Side-chain replacements in a nanobody against a STAS domain

The target is a STAS domain-containing protein from Planctomycetales.

Target sequence: MSSADEQLKIYAVGKRTVLGFGGQEILGQTSVAEYRDHLLSLIEEHAAETVAFDLSGIAVIPSGMLGLLASLREHDVAVELFNLSDDIREVLAITRLDELLKVCDGPALAESDGEPSSGTDS

Starting nanobody, numbered sequentially along the chain: QVQLQESGGGLVQAGGSLRLSCAASGTINIDTLPGWYRQAPGKERELVAGIFVTGSTFYADSVKSRFTISRDNAKNTVYLQMNSLKPEDTAVYYCAALDFDKGIEAYWGQGTQVTVSS

Backbone model:
Amino acid sequence: MSSADEQLKIYAVGKRTVLGFGGQEILGQTSVAEYRDHLLSLIEEHAAETVAFDLSGIAVIPSGMLGLLASLREHDVAVELFNLSDDIREVLAITRLDELLKVCDGPALAESDGEPSSGTDS
Amino acid sequence: QVQLQESGGGLVQAGGSLRLSCAASGTINIDTLPGWYRQAPGKERELVAGIFVTGSTFYADSVKSRFTISRDNAKNTVYLQMNSLKPEDTAVYYCAALDFDKGIEAYWGQGTQVTVSS
Repeated sequence: MSSADEQLKIYAVGKRTVLGFGGQEILGQTSVAEYRDHLLSLIEEHAAETVAFDLSGIAVIPSGMLGLLASLREHDVAVELFNLSDDIREVLAITRLDELLKVCDGPALAESDGEPSSGTDS
Repeated sequence: QVQLQESGGGLVQAGGSLRLSCAASGTINIDTLPGWYRQAPGKERELVAGIFVTGSTFYADSVKSRFTISRDNAKNTVYLQMNSLKPEDTAVYYCAALDFDKGIEAYWGQGTQVTVSS
């Protein structure tokens, strides 16, 4: 079990996989390579087409992590970012990585929460 | 503190290739994101490609599979191989080194013109 398994929280799985850091700052204790391996494993295991990241509680993001997030698009995965700090938003705008990573408003789980696809309604 | 100098721009016919180089003076550190950006007349500067210290690369959708970014750490130089060029690739291309230590500093080259004629 890598430390990426401990720091990266899974909020939802499936074609839309929602991940986060539990509101905790990314401290650089886990290498980018360990995050990459874990993320690629999750994407393959759940056949994810979109990976959404809840960045609540994260003030700054290391450049290596930005590179990892952008590189996920090489695996036919859309990357969405939620709950960005003002500083992260500025970094994405200055770098123009907001052209590759979709910056989204609202809660990361709002779309999946609104439709109980377990069959309770229909 | 980084100074950047681009080279390799020019006039090329559609379908052609160019290779841009960006030589950096000063240290490209772990918190620096080298990359290529471009700006066409009347448009905002847009991302083309980047390469992280880890070797991971990323590309704008409009250039994916046609452009390749690479880095030679020994020469402190970043390259952009541009193949299958289209008239819409016409722009001033800027090398950048984006310092994320606090997420607030960007170092830009002077730009090199790439013109793709149809």

All structures and effects on binding described here are computed predictions, not measurements.

1. The starting nanobody, our first template, receives four replacements: L to I at position 33, T to S at 54, S to N at 56 and L to P at 98. L33 grazes target L97, T54 has no steady contact, S56 brushes target G67 and S71, and L98 rests on target T95. Predicted affinity falls, and the template stays. The variant has no reliable modelled pose, and no single replacement can be blamed.

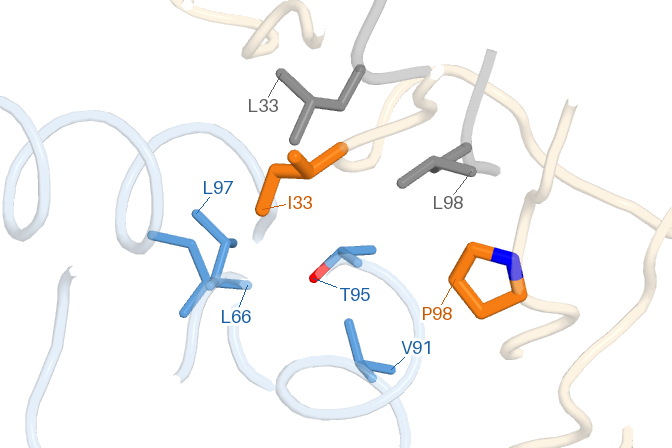
L to I at 33 and L to P at 98 near target L66, V91, T95 and L97, with old side chains gray, new ones orange and target residues blue. The close-ups each come from a single predicted structure, whose polar contacts are dashed; the text goes by what most predictions agree on, which may be fewer bonds.

2. L to T at position 33 alters the CDR1 residue that grazes target L97. This is expected to reduce affinity and is not kept. The binding pose becomes uncertain, perhaps because a small polar side chain covers this nonpolar spot poorly.

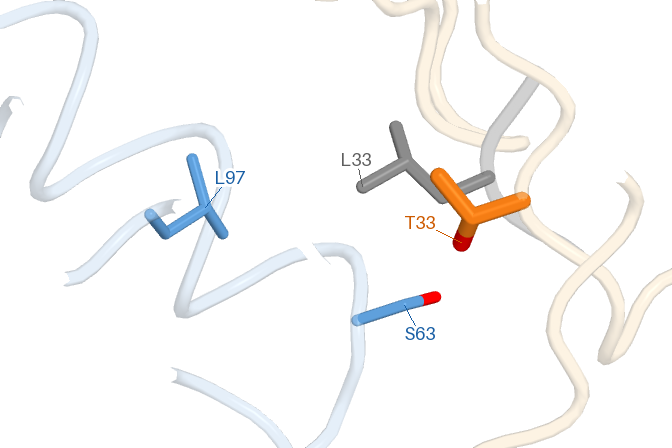
L to T at 33, with target S63 and L97.

3. D to F at position 31 changes a CDR1 residue in faint contact with target S63. The variant is expected to be a weaker binder and is dropped. It cannot be placed with confidence; a bulky ring may fit badly beside that serine.

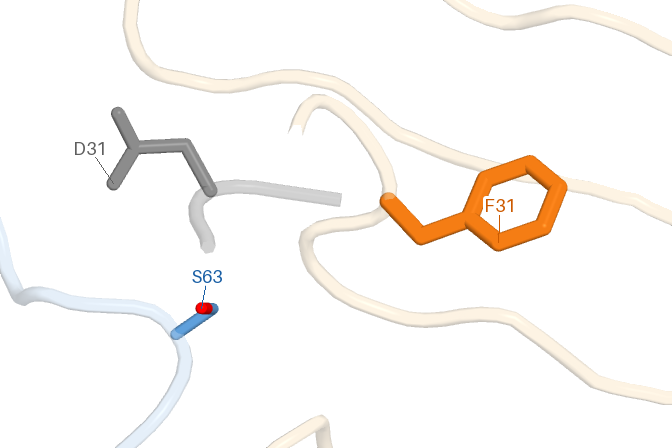
D to F at 31 near target S63, with the variant laid onto the template's pose.

4. This trial pairs T to L at position 54, which has no steady contact, with L to I at position 98, which lies against target T95. Predicted affinity rises, and both replacements enter the template. L54 reaches target V32, while I98 covers I94 as well as T95. Either added hydrophobic contact could explain the gain.

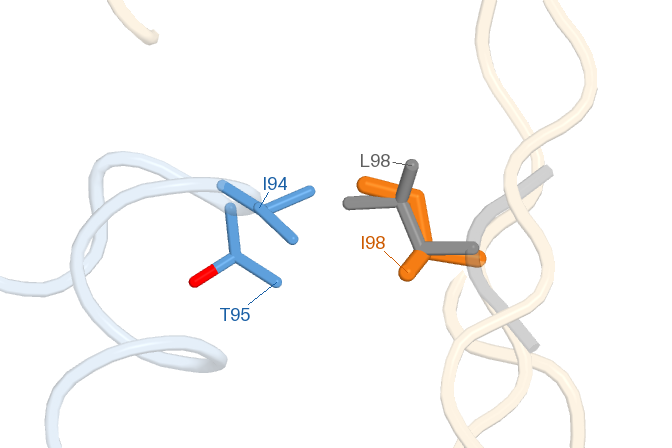
L to I at 98, with target I94 and T95.

5. F to R at position 58 replaces a CDR2 ring that sits on target A70, L97 and L100. Predicted affinity falls sharply, so the template keeps F58. No dependable pose emerges, probably because a charged group is costly to bury against three nonpolar side chains.

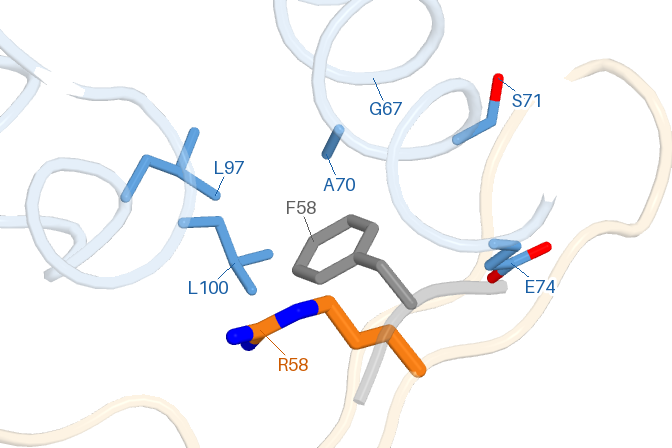
F to R at 58, with target A70, L97 and L100.

6. D to S at position 31 comes with T to R at position 57. The backbone of D31 now hydrogen-bonds to target S63, and T57 skims target S71 and E74. Predicted affinity is essentially unchanged, and neither is adopted. S31 keeps the bond, which needs no particular side chain, and R57 stays peripheral, forming no salt bridge with E74.

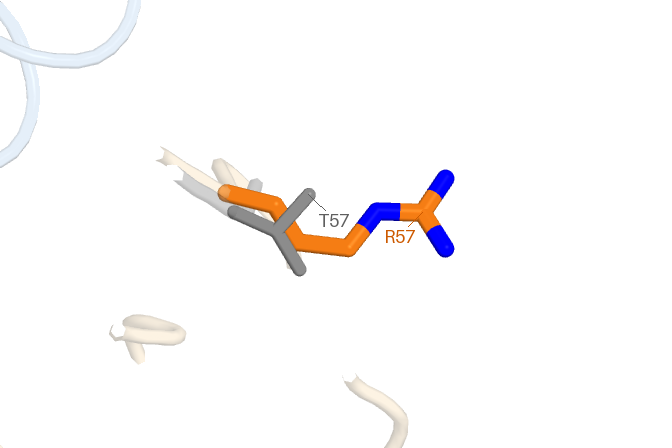
T to R at 57, with no target residue close enough to draw.

7. F to N at position 58 again replaces the ring on target A70, L97 and L100. This is expected to hurt binding badly and is discarded. The pose is again unresolved. Asparagine is neutral, so the patch seems to disfavor polar groups even without a charge.

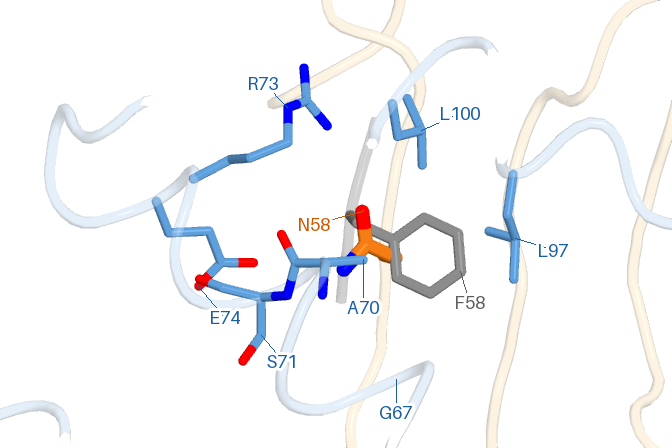
F to N at 58, with target A70, L97 and L100.

8. S to D at position 56 changes a CDR2 residue that only brushes target S71. The replacement is expected to enhance affinity and joins the template. D56 lies against target R36 and forms a salt bridge with it, the likely source of the gain.

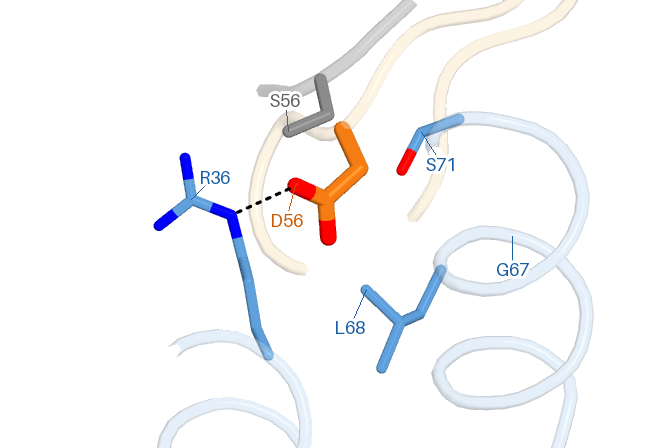
S to D at 56, with target R36, G67, L68 and S71.

9. I to K at position 104 alters a CDR3 residue touching target E90, V91 and I94. Predicted affinity holds steady, and I104 stays. Lysine retains those contacts and adds a salt bridge to target D87. An exposed ion pair may merely repay the cost of displacing water.

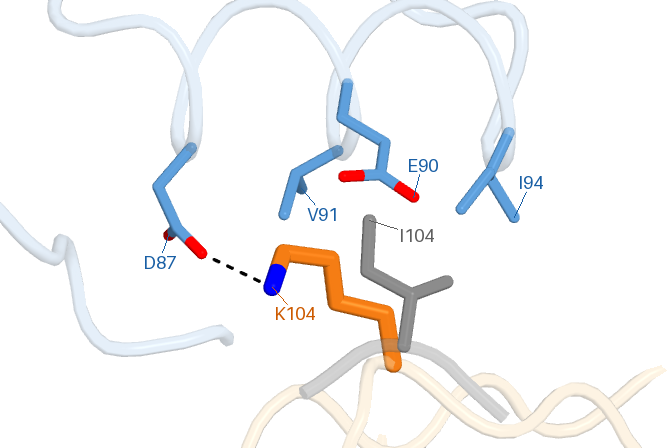
I to K at 104, with target D87, E90, V91 and I94.

10. Y to I at position 59 changes a CDR2 residue that leans on target E74 and hydrogen-bonds through its backbone to target R73. Predicted affinity drops, and the template is unchanged. I59 only grazes both residues, although binder I30 gains a backbone hydrogen bond to target S63. The β-branched side chain may shift the local backbone.

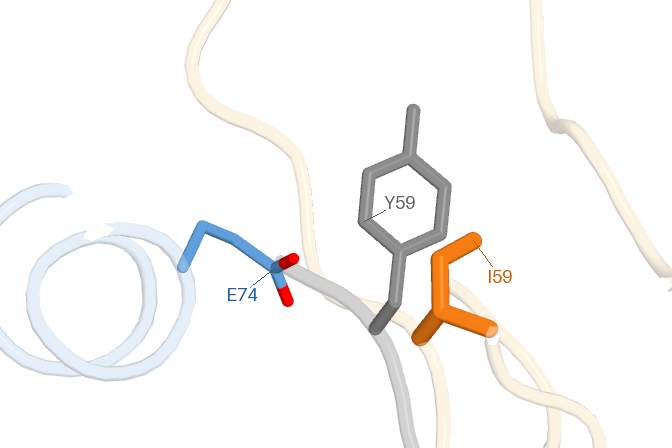
Y to I at 59, with target E74.

11. I to L at position 104 revisits the contact with target E90, V91 and I94. The expected effect on affinity is negligible, so I104 remains. Leucine touches the same residues, suggesting that a stretch of aliphatic carbon suffices here, whatever its shape.

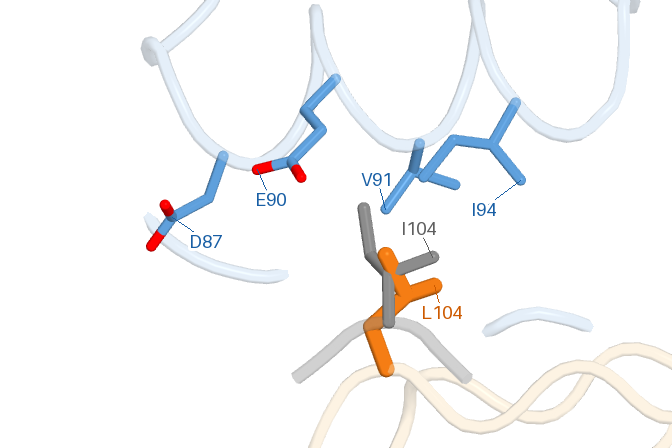
I to L at 104, with target D87, E90, V91 and I94.

12. F to V at position 58 shrinks the side chain on target A70, L97 and L100. Predicted affinity rises, and V58 is carried forward. Valine retains these contacts, while binder F52 gains target L97 and binder D56 gains target G67. A compact hydrophobic residue may let CDR2 settle closer.

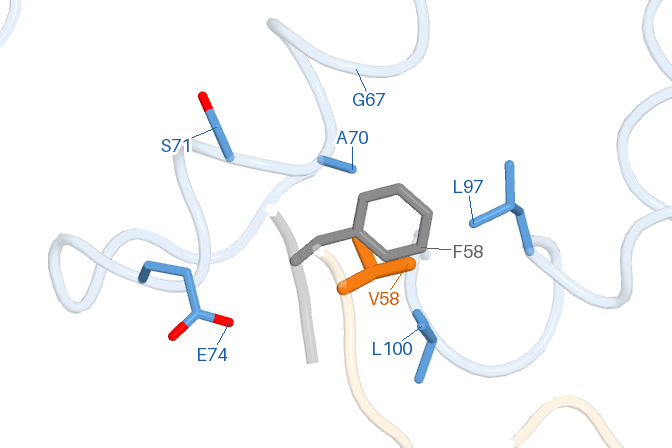
F to V at 58, with target G67, A70, L97 and L100.

13. Y to G at position 59 removes a side chain from a residue now only skimming target R73 and L100. Predicted affinity hardly moves, and Y59 is retained. Glycine keeps those faint contacts, and binder D31 gains a hydrogen bond to target S63. The ring appears dispensable in this template, so isoleucine's earlier cost may reflect its own shape.

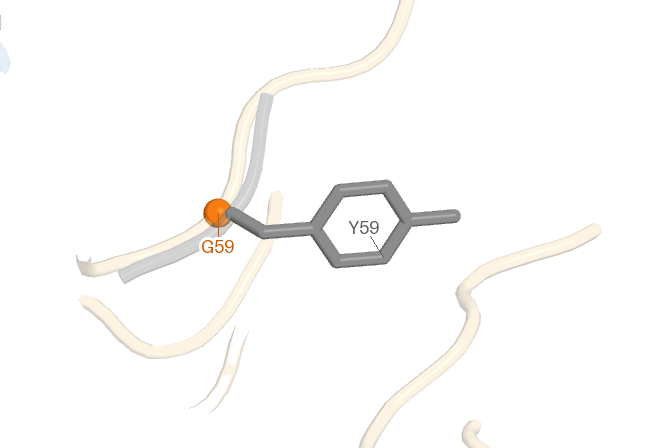
Y to G at 59, with no target residue close enough to draw.

14. V to L at position 58 lengthens the side chain contacting target A70, L97 and L100. This is expected to reduce affinity, and V58 stays. Leucine keeps both target leucines but loses A70, suggesting that shape matters as well as hydrophobicity.

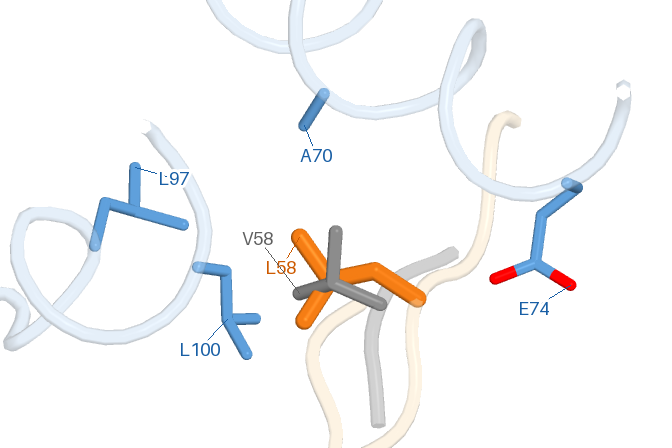
V to L at 58, with target A70, L97 and L100.

15. I to N at position 98 changes the CDR3 residue covering target I94 and T95. A weaker binder is expected, and the replacement is set aside. N98 touches only T95, probably because a polar amide is a poor partner for I94.

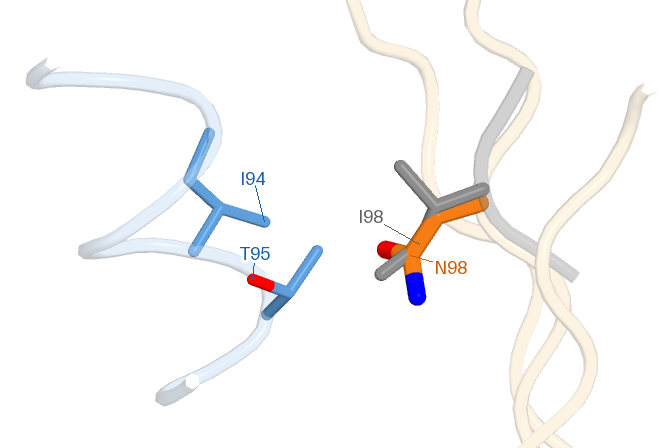
I to N at 98, with target I94 and T95.

16. P to T at position 34 alters a CDR1 residue with no steady target contact. It is expected to help binding and becomes part of the template. T34 makes no steady contact either, so contacts do not explain the gain; removing proline may relax the backbone.

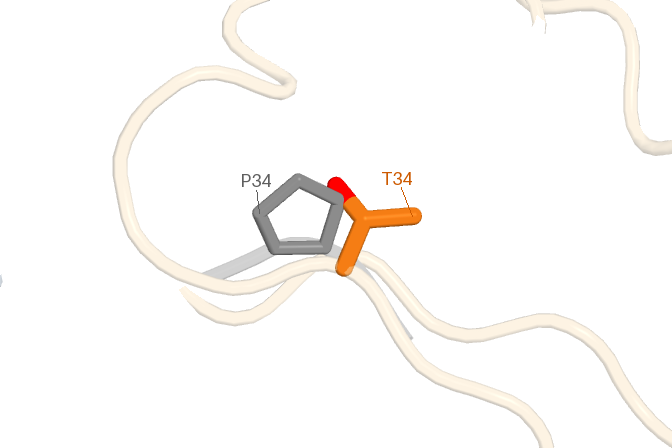
P to T at 34, with no target residue close enough to draw.

17. This trial combines L to F at position 33, T to Y at 57, I to F at 98 and A to V at 106. L33 touches target T95, T57 skims target S71 and E74, I98 covers target I94 and T95, and A106 has no steady contact. The variant is expected to be a stronger binder and becomes the template. F33 spans T95 and L97, Y57 rests on E74, F98 keeps I94 and T95, and V106 reaches I94, though binder F100 loses T95. Larger side chains plausibly bury more surface, but their contributions cannot be separated.

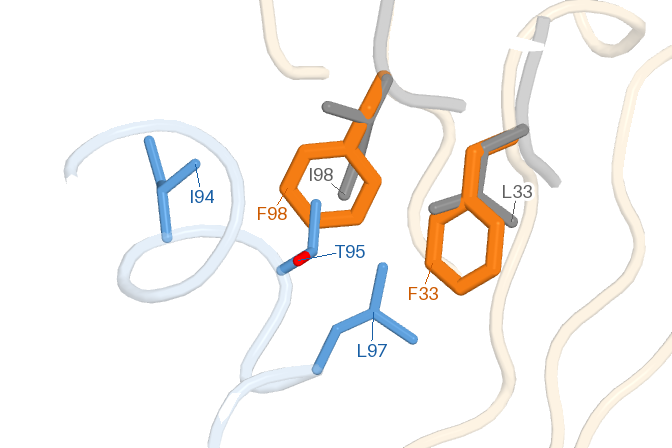
I to F at 98 and L to F at 33, with target I94, T95 and L97.

18. The replacements are T to S at position 32, D to K at 56, Y to E at 59 and D to S at 101. T32 and D101 graze target S63, D56 pairs with target R36 and touches G67 and S71, and the Y59 backbone bonds to target R73. Predicted affinity falls steeply, and all are rejected. K56 sets a positive charge beside R36, E59 loses the backbone bond, S32 still grazes S63, and S101 loses contact. Binder F52, V53 and Y57 also shed contacts, while F100 regains target T95. Repulsion from R36 is a likely contributor, though it is not isolated.

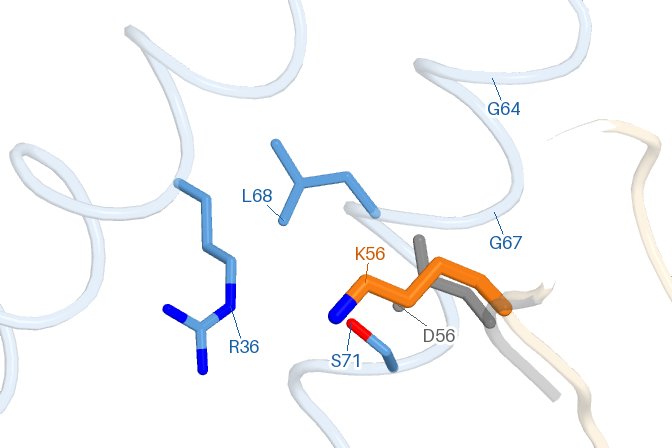
D to K at 56, with target R36, G67 and S71.

19. F to V at position 52 accompanies D to Y at position 101. F52 lies across target L66, G67, A70 and L97, while D101 brushes target S63. The pair is expected to reduce affinity greatly and is not kept. V52 touches only target G64 and G67, and Y101 meets target L27. CDR1 gains contacts with target V32, S63 and G64, but binder F33 loses target T95 and binder L47 loses target R96 and L97. Removing the central ring may shift the whole interface, although Y101 could share responsibility.

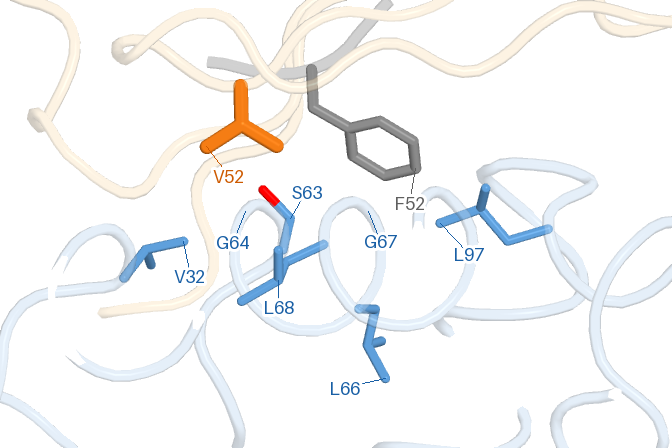
F to V at 52, with target G64, L66, G67 and L97.

The best design comes from trial 17. It has a confidently modelled interface and is expected to be a much stronger binder than the starting nanobody.

Final sequence: QVQLQESGGGLVQAGGSLRLSCAASGTINIDTFTGWYRQAPGKERELVAGIFVLGDYVYADSVKSRFTISRDNAKNTVYLQMNSLKPEDTAVYYCAAFDFDKGIEVYWGQGTQVTVSS

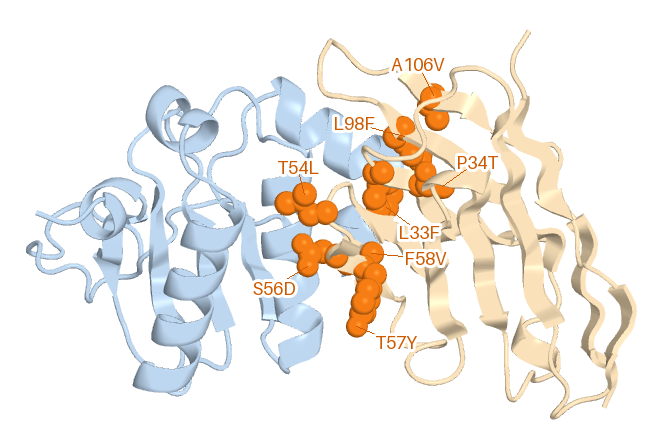
The final complex, with the target pale blue, the binder pale orange and side chains that differ from the start as orange spheres.

The predictions favor hydrophobic coverage of the target's helices. Binder position 58 does best with a compact valine against target A70 and L100, beside an aromatic F52 spanning L66, G67, A70 and L97. Nonpolar side chains at binder 33, 98, 100 and 106 cover target V91, I94, T95 and L97, while L54 reaches target V32. Position 104 accepts isoleucine, leucine or lysine.

Around this core, the predictions favor aspartate at binder 56, opposite target R36. The best design also keeps framework contacts that no trial varies: Y37 and L47 near target T95 to L100, and D61 paired with target R73. Away from the contacts, threonine is preferred to proline at 34.

The changes to avoid, by these predictions, are polar residues at binder 33, 98 and above all 58, leucine in place of V58, phenylalanine at 31 and isoleucine at 59. A positive charge at 56 and a small side chain at 52 also look unfavorable, though both appear only alongside other replacements.